Client: An aspartate in a loop catches my eye, because both CDR1 and CDR3 of my nanobody reach for it. It belongs to the target, an acetyltransferase family protein from Bacillaceae.

The target sequence is: MLTDSFVSKDVRLDTWIRNLSNAYEHHILGLVSTTLIMHGGKLIGFYAARVGNLEVEEDEKKQLKGEAYIPSVEILYFVMHKDYEGQGIGSMTMMDLIADLIEANAYMAIRYLFCWSVDVPKTLHFYRNRGFDMMDTQQDGLRLMRFAIPDTRDIQLISEYNDDLLI

The starting binder is: EVQLVESGGGLVQPGGSLRLSCAASGFTFSRFAMAWFRQAPGKEREFVAESFPAGGIHYGASVVGRFTMSRDDSKNTVYLQMNSLRAEDTAVYYCAALFHQFGDAELAYWGQGTLVTVSS

Here is the predicted structure of the unmutated complex.
Amino acid sequence: MLTDSFVSKDVRLDTWIRNLSNAYEHHILGLVSTTLIMHGGKLIGFYAARVGNLEVEEDEKKQLKGEAYIPSVEILYFVMHKDYEGQGIGSMTMMDLIADLIEANAYMAIRYLFCWSVDVPKTLHFYRNRGFDMMDTQQDGLRLMRFAIPDTRDIQLISEYNDDLLI
Amino acid sequence: EVQLVESGGGLVQPGGSLRLSCAASGFTFSRFAMAWFRQAPGKEREFVAESFPAGGIHYGASVVGRFTMSRDDSKNTVYLQMNSLRAEDTAVYYCAALFHQFGDAELAYWGQGTLVTVSS
Repeated sequence: MLTDSFVSKDVRLDTWIRNLSNAYEHHILGLVSTTLIMHGGKLIGFYAARVGNLEVEEDEKKQLKGEAYIPSVEILYFVMHKDYEGQGIGSMTMMDLIADLIEANAYMAIRYLFCWSVDVPKTLHFYRNRGFDMMDTQQDGLRLMRFAIPDTRDIQLISEYNDDLLI
Repeated sequence: EVQLVESGGGLVQPGGSLRLSCAASGFTFSRFAMAWFRQAPGKEREFVAESFPAGGIHYGASVVGRFTMSRDDSKNTVYLQMNSLRAEDTAVYYCAALFHQFGDAELAYWGQGTLVTVSS
């Protein structure tokens, strides 16, 4: 992390609060979905995600019939309070998010869960340890990390319309 | 080749106004929060204002109501309008591009700073 070399502890606490406030504001505006992580009645973390599109990787273009973008979900925040790190809570939370996306994939196409991670070993290991693939794509000091959502979709059927509506 | 170039600093009397600019280049402007920090001699760097991508603007307690931050995405530029300046506002003001992921600025790009001196 770059925080110790740039800002004091008090500024880092203010930064945590500002990021939570931003995630909440964007949730109210309908721009992200923000989830609070609670333990023992205390707020110990949060994550925020949104619908996003990934640019198709070069080796995928033929498979995907020339599509430019892949429907996906982006993680914008995944925050755990420092005192609660290393207890498996982050892994359980990520597994819960992935499970939710598998379920949602029955109704809306979601091929990947992805994030732009700071391109340093510590942060990359966080995502790799939770099943993300490190992609070759990097930009602005960031590395693309993605998790393929298992394809369990069936074609949905609507067959219960009232005969009065079909006249 | 991320570059942040502050301008507009100078000497101003108490109660006066000053407008700082920060021209940004070499990165995806919409992916980063833009922020102003300041550092007075012998003190730790202090948060002044932050504009999140497509989001609200947040101010430090010492400047709320007196300073206004804005951004012009068409010019990749952010501004800090400083009104009702006080001697305590004397500092080097830094523009920053911040990437937040784990609730902290895990990646930050900084300008070289512009000096603001508030003195009679």

Consultant: That is target D140, numbering sequentially along each chain, with no antibody scheme for the binder. All structures and binding changes here are computed predictions, not measurements.

Client: Suppose someone swaps Q101->E, G103->L and A105->I into the binder's CDR3. Is that an upgrade for binding?

Consultant: No, a large predicted downgrade, with no reliable placement on the target. Binder Q101 originally pairs backbones with target F78 and hydrogen-bonds to target Y127 and the V118 backbone, while binder G103 and A105 only graze the surface. Added charge or bulk may disrupt that fit, but I cannot separate them.

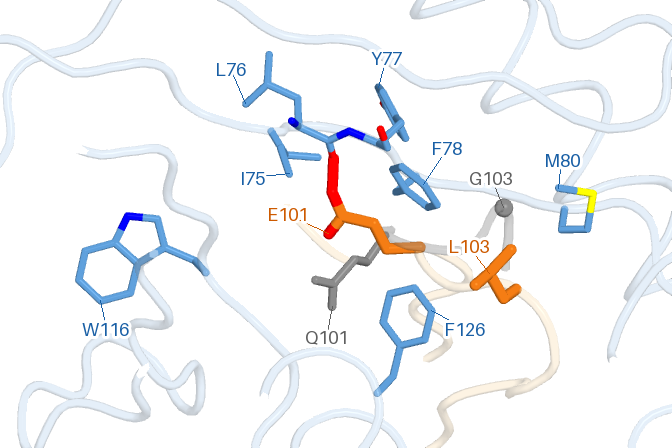
Q101->E and G103->L near target Y77, F78 and W116, with old side chains gray, new ones orange and target residues blue. These views use one predicted model apiece and draw its polar contacts as dashes; only those that persist from model to model count as bonds in the text.

Client: Would you expect R31->Q, E50->M and F99->I to destabilise the complex?

Consultant: Yes, it is likely much destabilised, and no convincing pose emerges. The mutations remove salt bridges from binder R31 to target D140 and from binder E50 to target R18, plus a ring lying against target W116, V118 and L142. Any of those losses could matter.

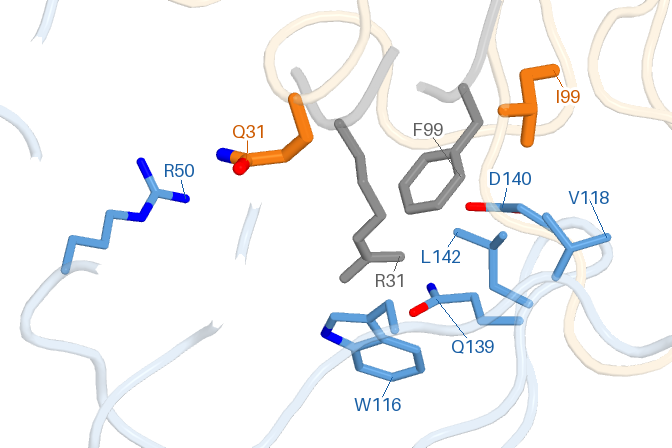
R31->Q and F99->I, overlaid on the earlier pose, beside target W116, D140 and L142.

Client: Rate G56->F in CDR2: helps, hurts, or neutral?

Consultant: It hurts badly in the prediction. The glycine's backbone hydrogen-bonds to target E25, on a helix, whereas this candidate has no dependable pose. Perhaps the loop, as it sits here, cannot accommodate a ring.

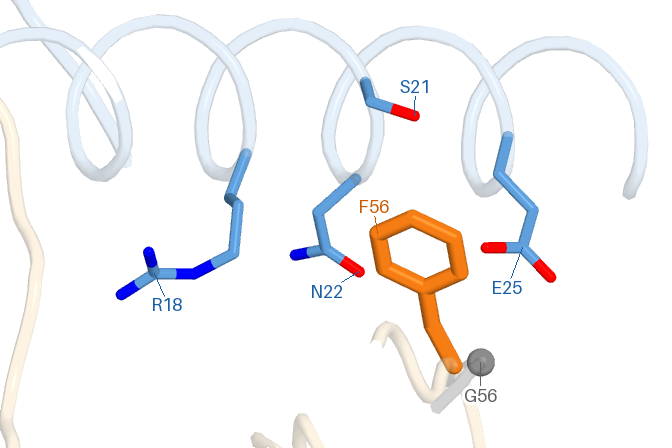
G56->F, overlaid on the earlier pose, beside target S21, N22 and E25.

Client: Suppose we try F99->Y in CDR3. An upgrade?

Consultant: Yes, a predicted upgrade, and it becomes the current lead. The ring still rests against target W116, V118 and L142, and there is a new hydrogen bond to the W116 backbone. The added hydroxyl probably anchors the ring without sacrificing hydrophobic contact.

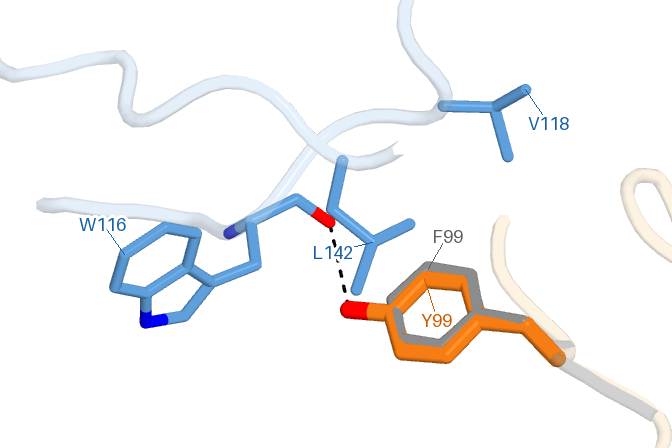
F99->Y among target W116, V118 and L142.

Client: Would Y99->A destabilise that complex?

Consultant: Yes, it is likely destabilised. Alanine loses target W116 and scarcely reaches V118 and L142. Binder R31 also loses its salt bridge to target D140, and binder Q101 its backbone pairing with target F78, suggesting that the ring helps position other contacts.

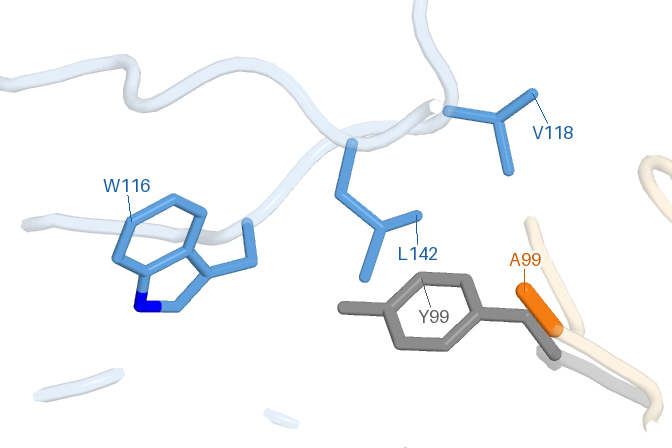
Y99->A beside target W116, V118 and L142.

Client: How do you rate F102->Y, further along CDR3?

Consultant: It is predicted to hurt greatly. Phenylalanine nestles against target T123, F126 and Y127, but tyrosine keeps only F126, and binder H100 loses its hydrogen bond to target N19. I infer that this largely aromatic, helical patch has no comfortable place for an extra hydroxyl.

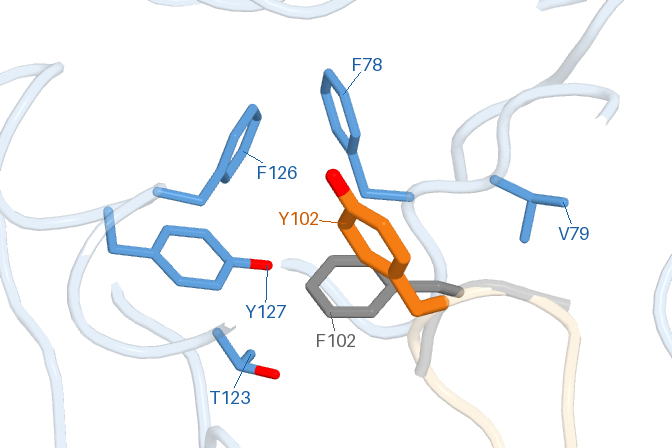
F102->Y beside target T123, F126 and Y127.

Client: Would swapping in A54->L, Y99->F and E106->D be an upgrade?

Consultant: No, a steep downgrade in modelled binding. Binder L54 adds contact with target H26, and position 106 still only skims target V118. However, position 99 gives up its hydrogen bond to target W116, and binder L107 leaves target L142. Losing the hydroxyl probably contributes, but may not explain the whole drop.

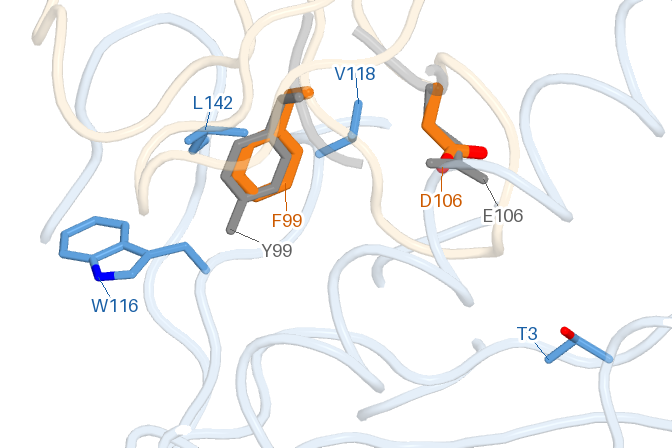
Y99->F and E106->D near target W116, V118 and L142.

Client: Do you expect G56->F with F102->Y to destabilise the complex?

Consultant: Yes, likely by a lot. The pose shifts, with binder F56 against target E25, H26 and L29, and binder Y102 against target F78, M80 and F126. The latter ring has left target T123 and Y127, and hydrogen bonds to target H26 and N19 disappear. The new contacts apparently do not compensate.

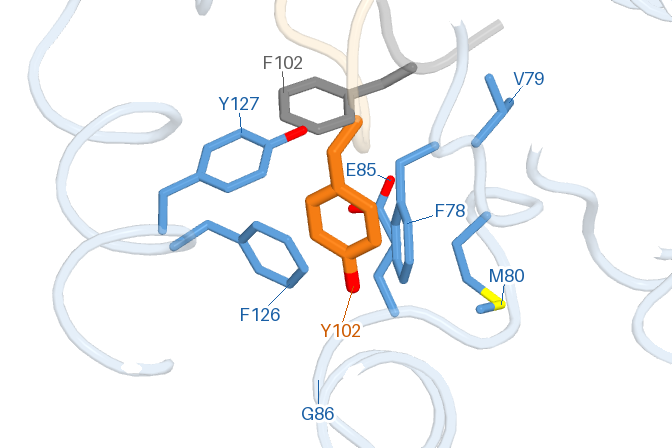
F102->Y with target F78, M80, F126 and Y127.

Client: Rate T28->M in CDR1 together with G56->F.

Consultant: The pair hurts predicted binding severely. Binder M28 keeps the backbone hydrogen bond to target D140 and touches Q139, but loses threonine's side-chain bond. Binder F56 leans on target E25. Meanwhile, binder R31 switches its salt bridge from target D140 to E74, approaching the like-charged target R50. Which change costs most is unclear.

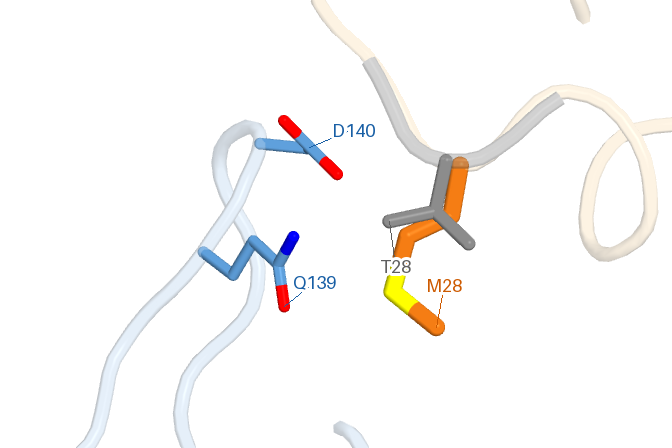
T28->M beside target Q139 and D140.

Client: Suppose T28->M comes with F102->Y instead. Is that an upgrade?

Consultant: No, a major computed downgrade, without a trustworthy pose. The mutations alter both a hydrogen-bonding partner of target D140 and the ring beside target F126. Since F102->Y fares badly alone, it is a reasonable suspect.

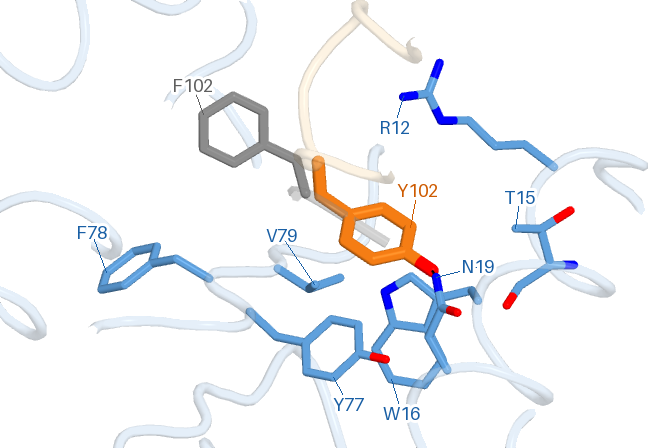
F102->Y with target T15, W16, N19 and F78.

Client: Would you expect A54->Y in CDR2 to be destabilising?

Consultant: No, stability likely stays about the same. The backbone hydrogen bond to target H26 survives, the ring settles against that histidine, and binder G55 adds another backbone bond to it. This spot seems to tolerate bulk without rewarding it, so the current lead still carries only F99->Y.

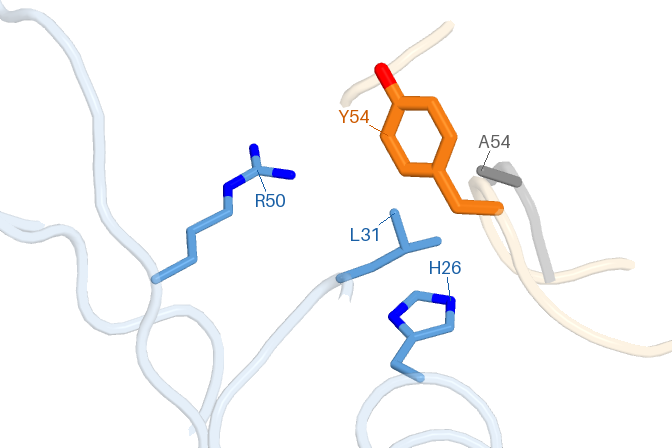
A54->Y near target H26, L31 and R50.

Client: F32->Y, H100->F and D104->T: helps, hurts, or neutral?

Consultant: Hurts, by a wide predicted margin. Binder Y32 gains a hydrogen bond to the target D140 backbone, and position 104 remains peripheral. Binder F100 lies against target T15 and N19 but cannot make histidine's hydrogen bond to N19, and binder Q101 loses its pairing with target F78. Those polar losses may outweigh the gain, though no mutation is isolated.

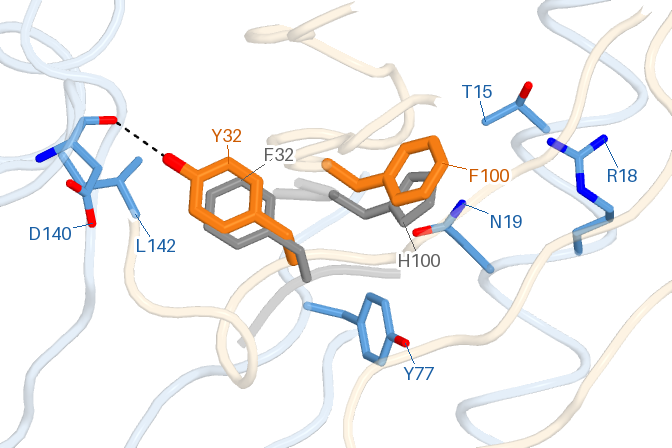
H100->F and F32->Y with target T15, N19, D140 and L142.

Client: Would H100->P alone be an upgrade?

Consultant: No, a large downgrade is predicted. Proline keeps contact with target Y77 but loses N19, and the binder's backbone bonds to target F78, E25 and H26 go too. Neither proline nor phenylalanine has a polar side chain, which suggests that histidine's hydrogen bond matters. Proline may also distort CDR3.

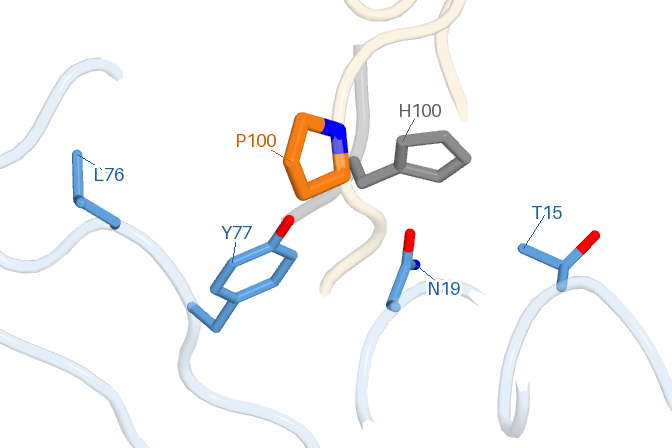
H100->P near target T15, N19 and Y77.

Client: Would you expect G26->L, G56->F and L98->E to destabilise the complex?

Consultant: No, it is likely stabilised, and this candidate becomes the current lead. Binder L98 has no lasting target contact, whereas E98 forms salt bridges from CDR3 to target R12 and R18. In CDR1, L26 rests against target D140, which glycine hardly reaches. Binder F56 trades a backbone bond for packing against target E25, and binder R31 again moves from target D140 to E74.

Charge pairing is an attractive explanation, but no candidate tests it alone. G56->F is harmful by itself, so its effect either depends on context or is outweighed here.

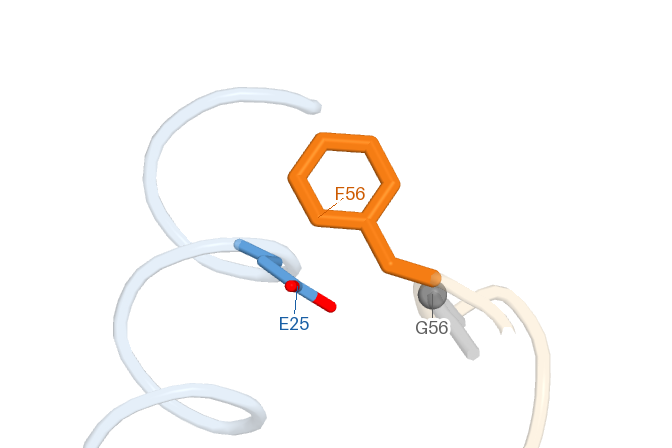
G56->F beside target E25.

Client: How does F27->Y in CDR1 rate?

Consultant: Neutral, as modelled, so F27 stays. Either residue touches target Q139 and hydrogen-bonds through its backbone to target D140. Tyrosine adds some contact with D140, but its hydroxyl finds no evident bonding partner.

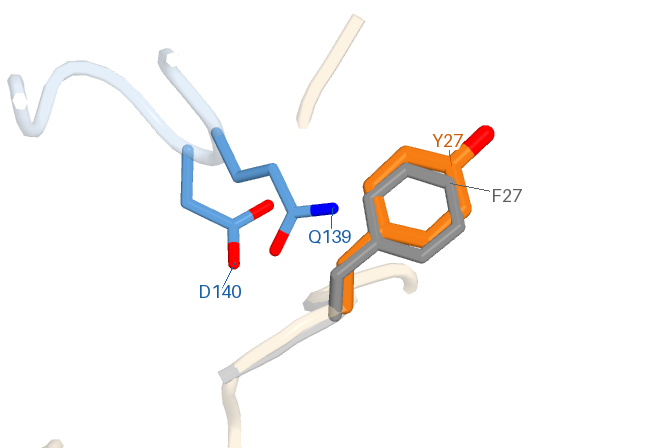
F27->Y beside target Q139 and D140.

Client: Suppose someone swaps in T28->M and A108->D. An upgrade?

Consultant: Yes, a predicted upgrade, and both mutations join the current lead. Binder M28 gives up threonine's side-chain bond to target D140, keeps the backbone one, and reaches past target Q139 to W116 and L142. That nonpolar surface plausibly suits a flexible methionine, and the earlier M28 candidates show no such reach. Binder D108 makes no persistent target contact, but an indirect contribution remains possible.

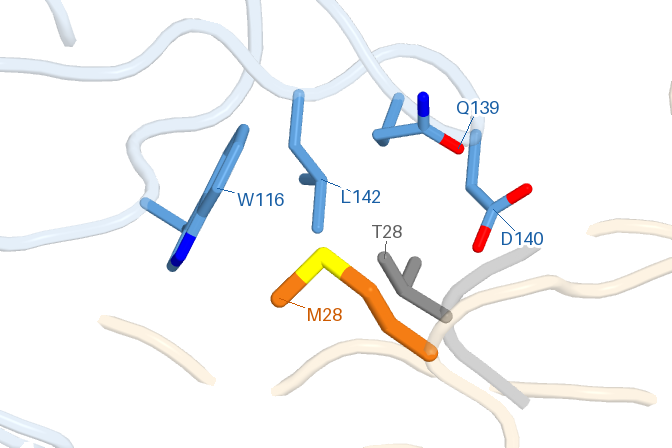
T28->M with target W116, Q139, D140 and L142.

Client: Which design comes out best overall?

Consultant: That one, with G26->L, T28->M, G56->F, L98->E, F99->Y and A108->D. Its predicted binding is far better than the starting binder's, and its interface is confidently modelled.

Its sequence is: EVQLVESGGGLVQPGGSLRLSCAASLFMFSRFAMAWFRQAPGKEREFVAESFPAGFIHYGASVVGRFTMSRDDSKNTVYLQMNSLRAEDTAVYYCAAEYHQFGDAELDYWGQGTLVTVSS

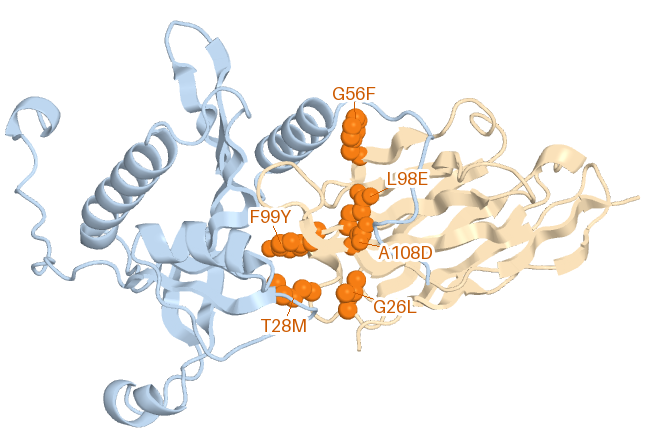
The whole final complex, with the target pale blue, the binder pale orange and side chains that differ from the start as orange spheres.

Client: So what does this target want from a binder?

Consultant: The predictions favour a closely fitted CDR3. That means tyrosine at 99 to bond with the target W116 backbone, histidine at 100 for target N19, glutamine at 101 for target F78, S117 and V118, and phenylalanine at 102 against target T123, F126 and Y127.

Around that core, they favour glutamates at binder 50 and 98 facing target R12 and R18, and a CDR1 that holds target D140 through backbone bonds while M28 reaches target W116 and L142. Those preferences, like the one for Q101, rest on combined mutations and are less certain.

They argue against shrinking binder 99, removing the polar side chain at 100 or adding a hydroxyl at 102. Tyrosine at 27 or 54 brings no clear predicted gain, and F56 and M28 belong to better designs only alongside particular partner mutations.